# Designing a minibinder against a Listeriaceae 8-oxo-dGTP diphosphatase

A threonine, its side chain part hydroxyl and part methyl, lies on a strand of the target, 8-oxo-dGTP diphosphatase from Listeriaceae. The site spans this strand, a neighbouring strand and a helix, which face a 94-residue minibinder. Structures and outcomes alike are computed from predicted models, with no laboratory measurement.

Target sequence: MQKDIHVVGAIIQKNNKILCVQRAYSAVNGADWEFPGGKIEPGETPEQALIREVQEEIGCVITVNQAFDHTVYAYEFANVHLTCFLCDLITGEPILHVHQAMKWLNTNELSDLKWSPANLPAVEKLQKKDV

Starting binder: MILEVYYAARLKKGGKLLKIGEKVKEVEEEELEKAIEEVKDELKEIFKDEIEEYGEDEDLYDELFSFKSPKKGQTGVNIFKTKNLQLQVVLVVR

Each round edits the parent sequence, the best binder so far, and is compared with it.

## The binder's strands and loops

Round 1 combines p.Lys12Leu and p.Leu17Tyr, and scores far below the parent sequence. Both are loop positions: Lys12 has no stable target contact, and Leu17 only grazes target Thr63. The variant cannot be placed reliably on the target, and neither edit can be singled out.

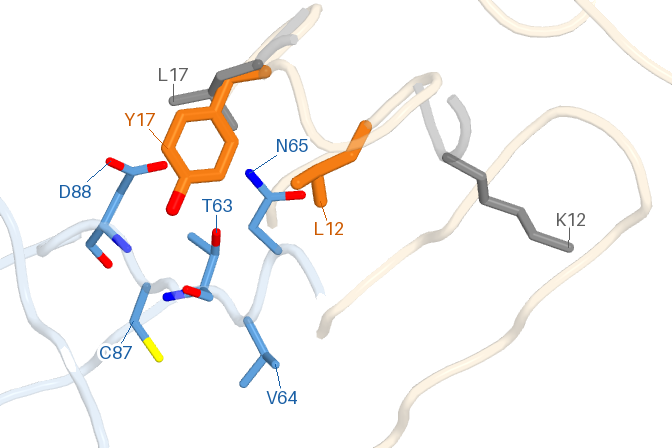
The p.Leu17Tyr and p.Lys12Leu variant is overlaid on the earlier pose near target Thr63, Asn65 and Asp88, with old side chains gray, new ones orange and target residues blue. Each close-up shows one of several predicted models, with close polar atoms joined by dashes; only those that persist from model to model count as bonds in the text.

Round 2, p.Arg10Ser with p.Val77Gln, underperforms heavily in silico. Arg10, on strand 1, hydrogen-bonds to target Thr63 and forms a salt bridge with Asp88. Val77, on strand 3, rests against target Gln48 and Ile51. Losing a charge pair or a nonpolar contact could explain why no dependable pose emerges.

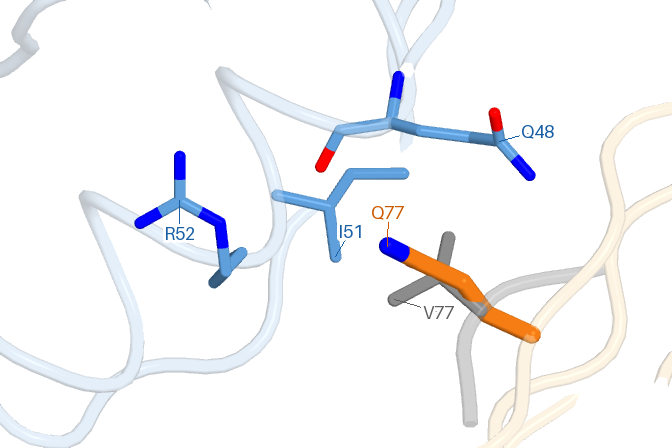
The p.Val77Gln edit is overlaid on the earlier pose beside target Gln48, Ile51 and Arg52.

With p.Gly21Val in round 3, the design ranks much lower. Gly21, on strand 2, has no lasting target contact, yet the pose becomes uncertain. A branched side chain may crowd the binder's own fold.

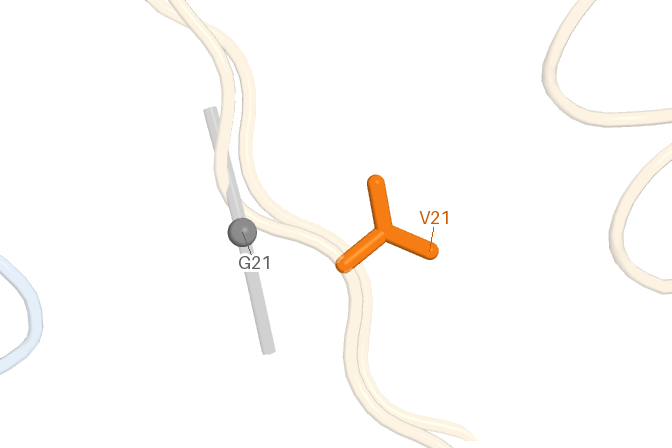
The p.Gly21Val edit is shown, with no target residue close enough to draw.

Round 4 pairs p.Ala8His with p.Val77Phe, and the modelled interaction gets much weaker. Ala8, on strand 1, lightly touches target Thr63 and Ile90, while Val77 meets the target helix. Either new ring might be too bulky, but there is no reliable pose to inspect.

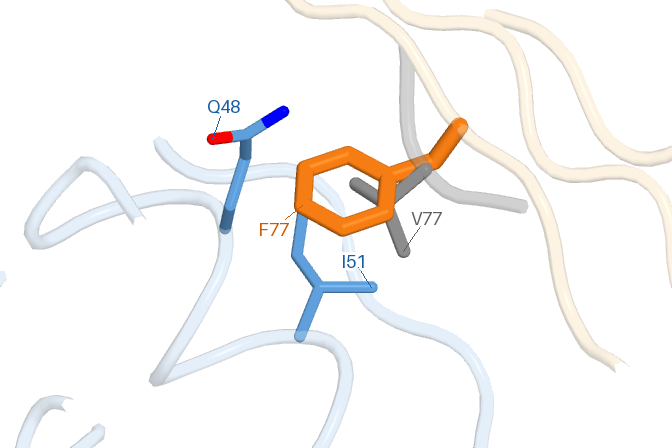
The p.Val77Phe edit is overlaid on the earlier pose near target Gln48 and Ile51.

Round 5, p.Pro70Leu, ranks about level with the parent sequence, which is retained. Neither loop residue engages the target steadily. Binder Arg10 loses its hydrogen bond to target Thr63 at no evident cost.

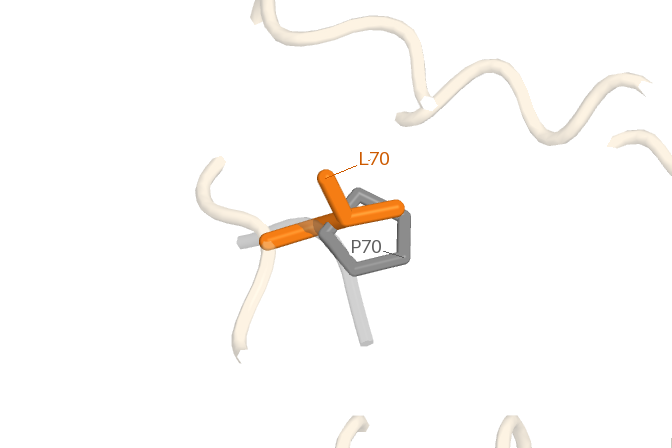
The p.Pro70Leu edit appears with no target residue in drawing range.

In round 6, p.Arg10Val with p.Val77Trp scores far lower. Valine cannot pair with target Asp88, and tryptophan may not fit against Gln48 and Ile51. The pose is again unresolved, and the two effects cannot be separated.

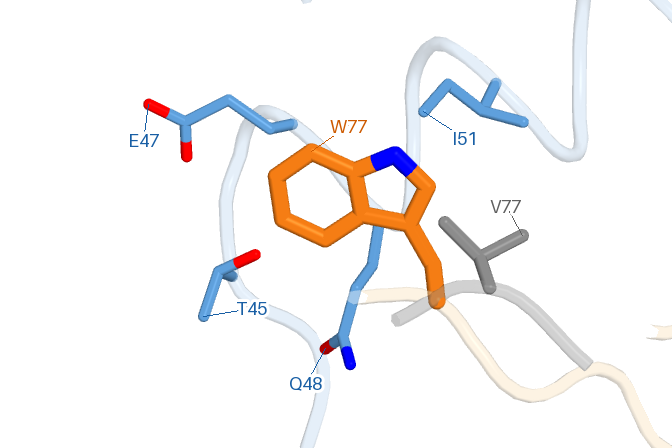
The p.Val77Trp edit is shown near target Glu47, Gln48 and Ile51.

Round 7 introduces p.Ala8Val and p.Ser66Lys, which together outperform the parent sequence by a wide margin in silico and are carried forward. Val8 still only brushes target Thr63 and Ile90, and loop position 66 stays out of steady contact. Binder Arg10 settles against Thr63 but loses its Asp88 salt bridge. These contacts hardly explain the gain, and neither edit can be credited alone.

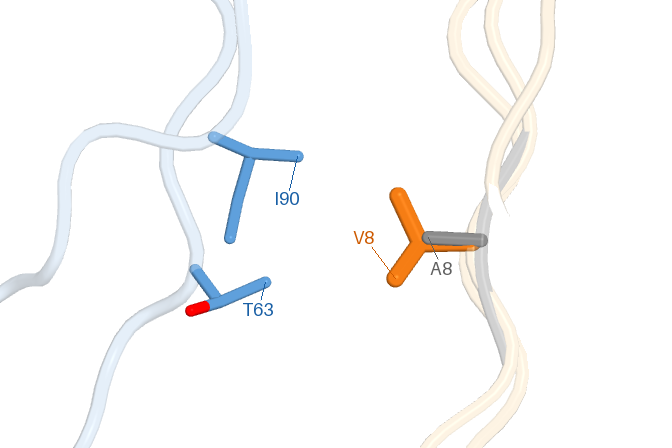
The p.Ala8Val edit is shown beside target Thr63 and Ile90, with the old binder overlaid on the new pose.

Round 8 tests p.Lys12Leu alone, and it ranks far lower. No trustworthy pose results, although Lys12 had no stable target contact. The lysine may support the loop's shape or charge, and its loss could account for round 1.

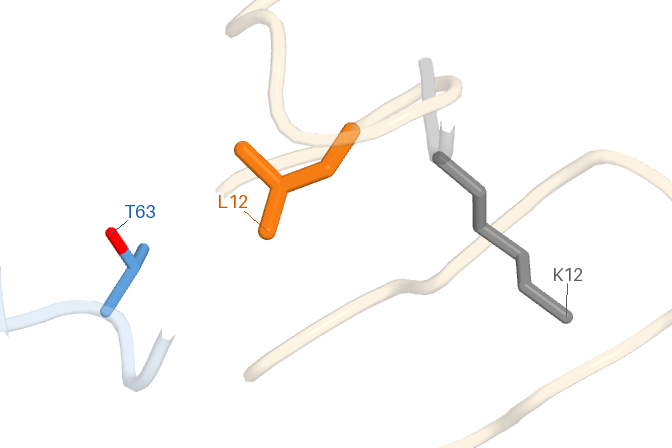
The p.Lys12Leu edit is overlaid on the earlier pose near target Thr63.

## The binder's first helix and fourth strand

Round 9, p.Leu43Ile, leaves the ranking essentially unchanged and is not kept. Neither isomer at this helix position contacts the target steadily. Binder Lys68 gains a hydrogen bond to the backbone of target Gly43, without apparent benefit.

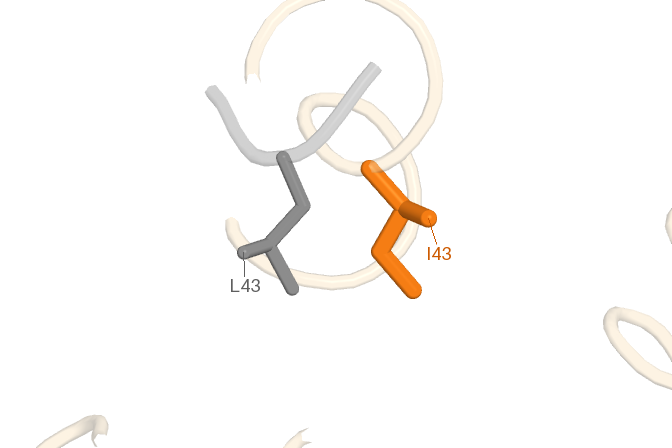
The p.Leu43Ile edit is shown, too far from the target for any of its residues to be drawn.

The modelled interaction gets weaker with p.Gln86Met in round 10. Gln86, on strand 4, initially hydrogen-bonded to the backbone of target Val64 but now only grazes Glu47. Methionine makes no steady contact. A polar amide may suit this charged edge better, though the evidence is thin.

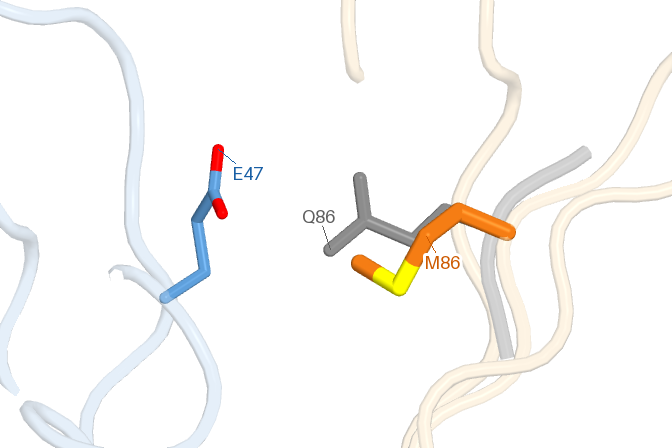
The p.Gln86Met edit is shown near target Glu47.

## Around the target's strands and helix

Round 11 applies p.Leu17Tyr alone; it scores above the parent sequence and replaces it. Leu17 had no steady contact in that design, whereas Tyr17 hydrogen-bonds to target Thr63 and Asp88 and lies against Thr63 and Ile90. A ring tipped with a hydroxyl appears well suited to this mixed polar and nonpolar patch. Binder Arg10 regains its Asp88 salt bridge while leaving Thr63, and binder Gln88 loses contact with target Ile51. In round 1, p.Lys12Leu may have masked the benefit.

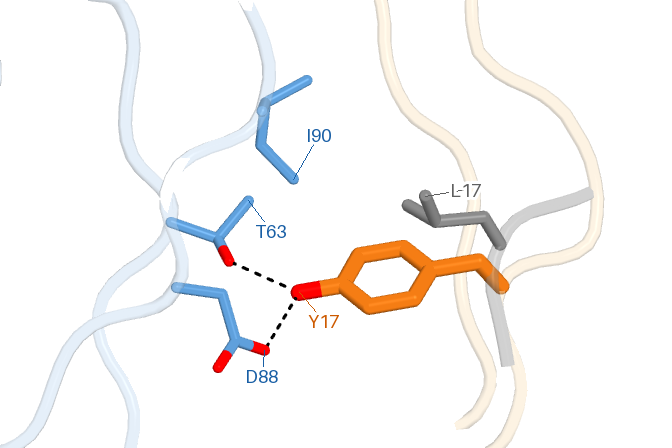
The p.Leu17Tyr edit is shown with target Thr63, Asp88 and Ile90.

Round 12, p.Arg10Asn with p.Ile79Val, ranks much lower. The shorter, neutral Asn10 loses arginine's hydrogen bond to target Asn65 and its salt bridge with Asp88. Val79, on strand 3, still touches target Glu47. Binder Tyr6 and Val8 also slip from target Thr91 and Thr63, respectively. The contacts suggest position 10 as the cause, without isolating it.

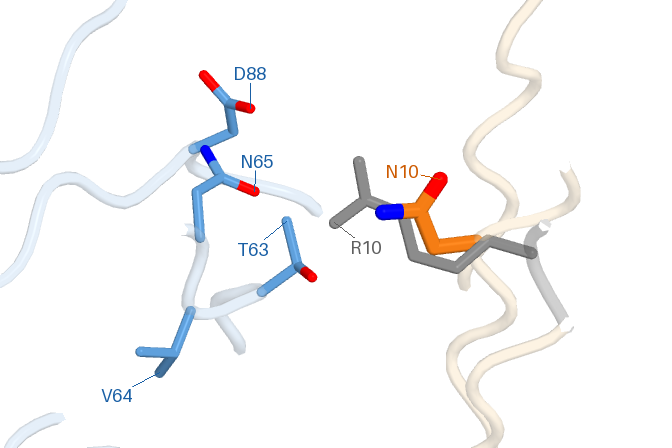
The p.Arg10Asn edit is shown near target Thr63, Val64, Asn65 and Asp88.

In round 13, p.Thr75Ser with p.Val92Arg underperforms markedly in silico. On strand 3, Ser75 keeps the hydrogen bond to target Gln55 but loses threonine's close fit against Arg52 and Gln55. On strand 4, Arg92 touches Gln55 as valine did. The missing methyl group or a new positive charge near target Arg52 could be responsible.

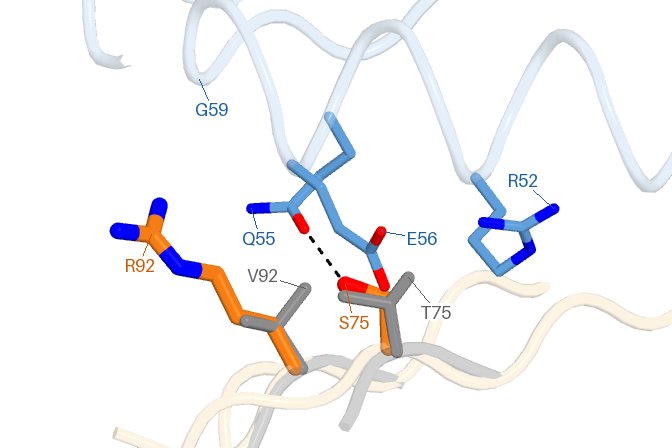
The p.Thr75Ser and p.Val92Arg edits are shown near target Arg52, Gln55 and Glu56.

Round 14, p.Gly73Lys, scores on a par with the parent sequence and is set aside. Neither residue at this strand 3 position holds a target contact, consistent with the neutral result.

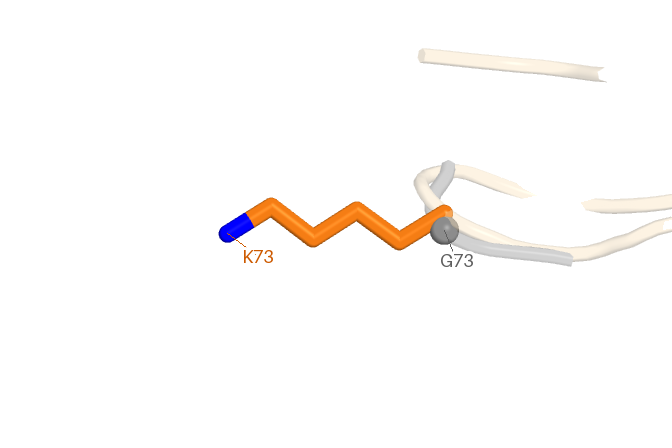
The p.Gly73Lys edit is shown without target residues, none being near enough.

Round 15 combines p.Phe67Tyr and p.Gln88Ile; the ranking holds steady, and the parent sequence stays. Loop position 67 remains out of steady contact. On strand 4, Ile88 trades glutamine's hydrogen bond to the backbone of target Ile62 for nonpolar contact with Thr63, possibly an even exchange.

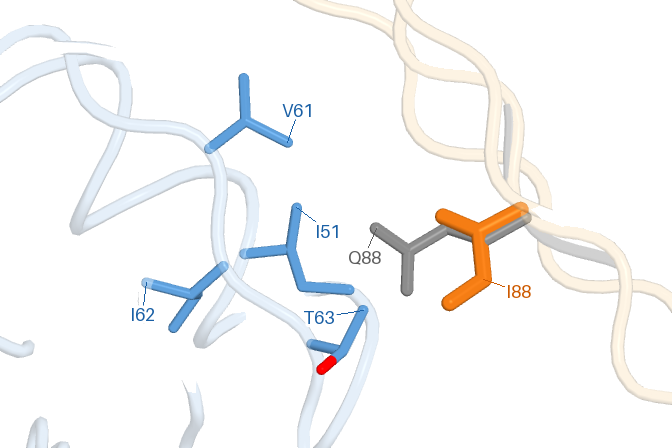
The p.Gln88Ile edit is shown among target Ile51, Val61, Ile62 and Thr63.

Round 16 isolates p.Ile79Val, which scores about the same and is not adopted. Valine preserves the contact with target Glu47, and binder Gln86 gains a hydrogen bond to that glutamate. This points to p.Arg10Asn as the main liability in round 12.

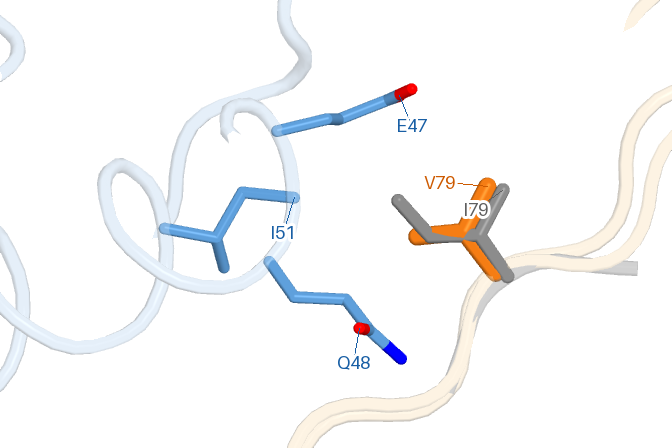
The p.Ile79Val edit is shown beside target Glu47, Gln48 and Ile51.

With p.Pro70Glu in round 17, the design ranks lower. Neither residue contacts the target steadily, so contacts offer no explanation. Because leucine was tolerated in an earlier parent sequence, the added negative charge is a likelier cause than the loss of proline.

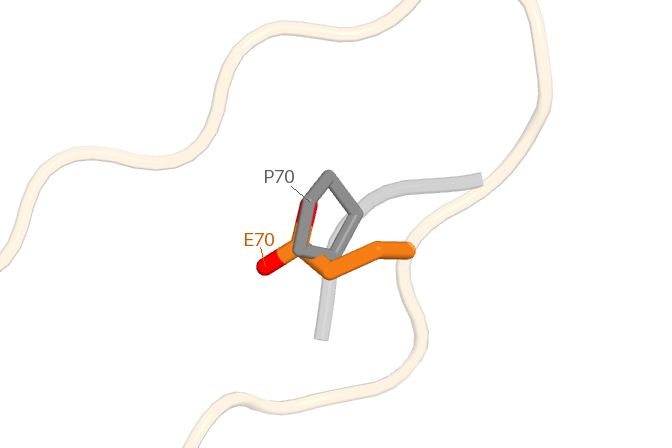
The p.Pro70Glu edit appears with no target residue near enough to include.

Round 18 pairs p.Tyr17Leu with p.Lys25Val, and the modelled interaction gets far weaker. Leu17 gives up tyrosine's contacts with target Thr63, Asp88 and Ile90, while position 25, on strand 2, has no stable contact either way. Losing tyrosine probably matters, given round 11, but p.Lys25Val may contribute.

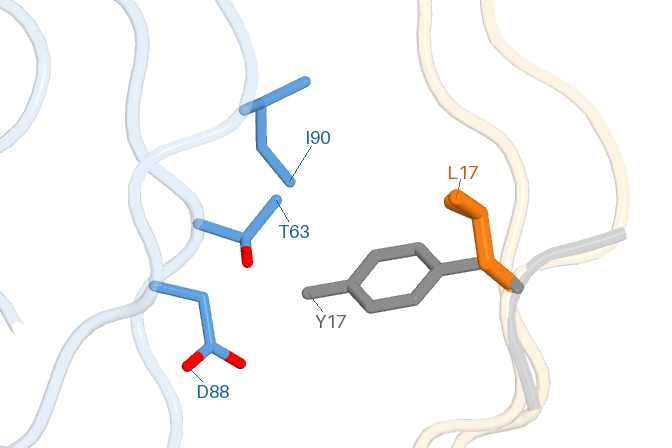
The p.Tyr17Leu edit is shown with target Thr63, Asp88 and Ile90.

## The whole interface

The best design comes from round 11 and carries p.Ala8Val, p.Leu17Tyr and p.Ser66Lys. It ranks far above the starting binder, with a confidently predicted interface.

Final binder: MILEVYYVARLKKGGKYLKIGEKVKEVEEEELEKAIEEVKDELKEIFKDEIEEYGEDEDLYDELFKFKSPKKGQTGVNIFKTKNLQLQVVLVVR

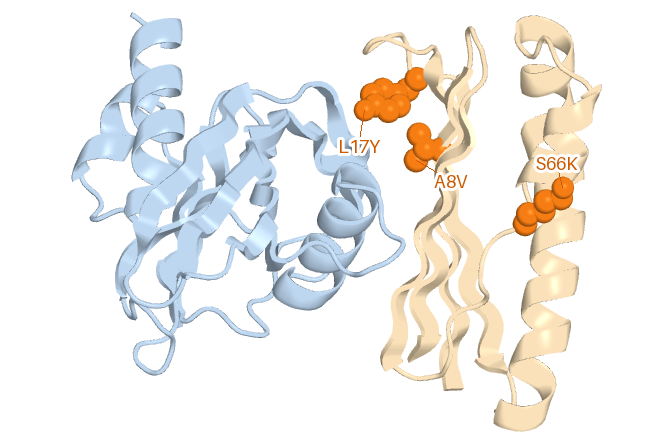
The final complex shows the target in pale blue and the binder in pale orange, with side chains that differ from the start as orange spheres.

Along the target's strands, the predictions favor binder Tyr17 to span Thr63, Asp88 and Ile90, and the long, positive Arg10 to reach Asn65 and Asp88. Binder Tyr6, Val8 and Ile20 add nonpolar contact with target Val61, Thr63, Ile90 and Thr91. Val8 is favored together with Lys66, their separate contributions being unknown.

Along the target's helix, the models favor compact, branched side chains: binder Thr75 against Arg52 and Gln55, Val92 against Gln55, and isoleucine or valine at 79 against Glu47. Binder Val77 lies against Gln48, Ile51 and Arg52, with a backbone hydrogen bond to Gln48. Position 88 appears to accept glutamine or isoleucine.

The predictions argue against binder Leu12, Val21, Glu70 and Met86, all at positions with little or no direct contact. Shorter residues at 10, larger ones at 77, and Ser75 with Arg92 also warrant caution, although each was tested only in a pair of edits.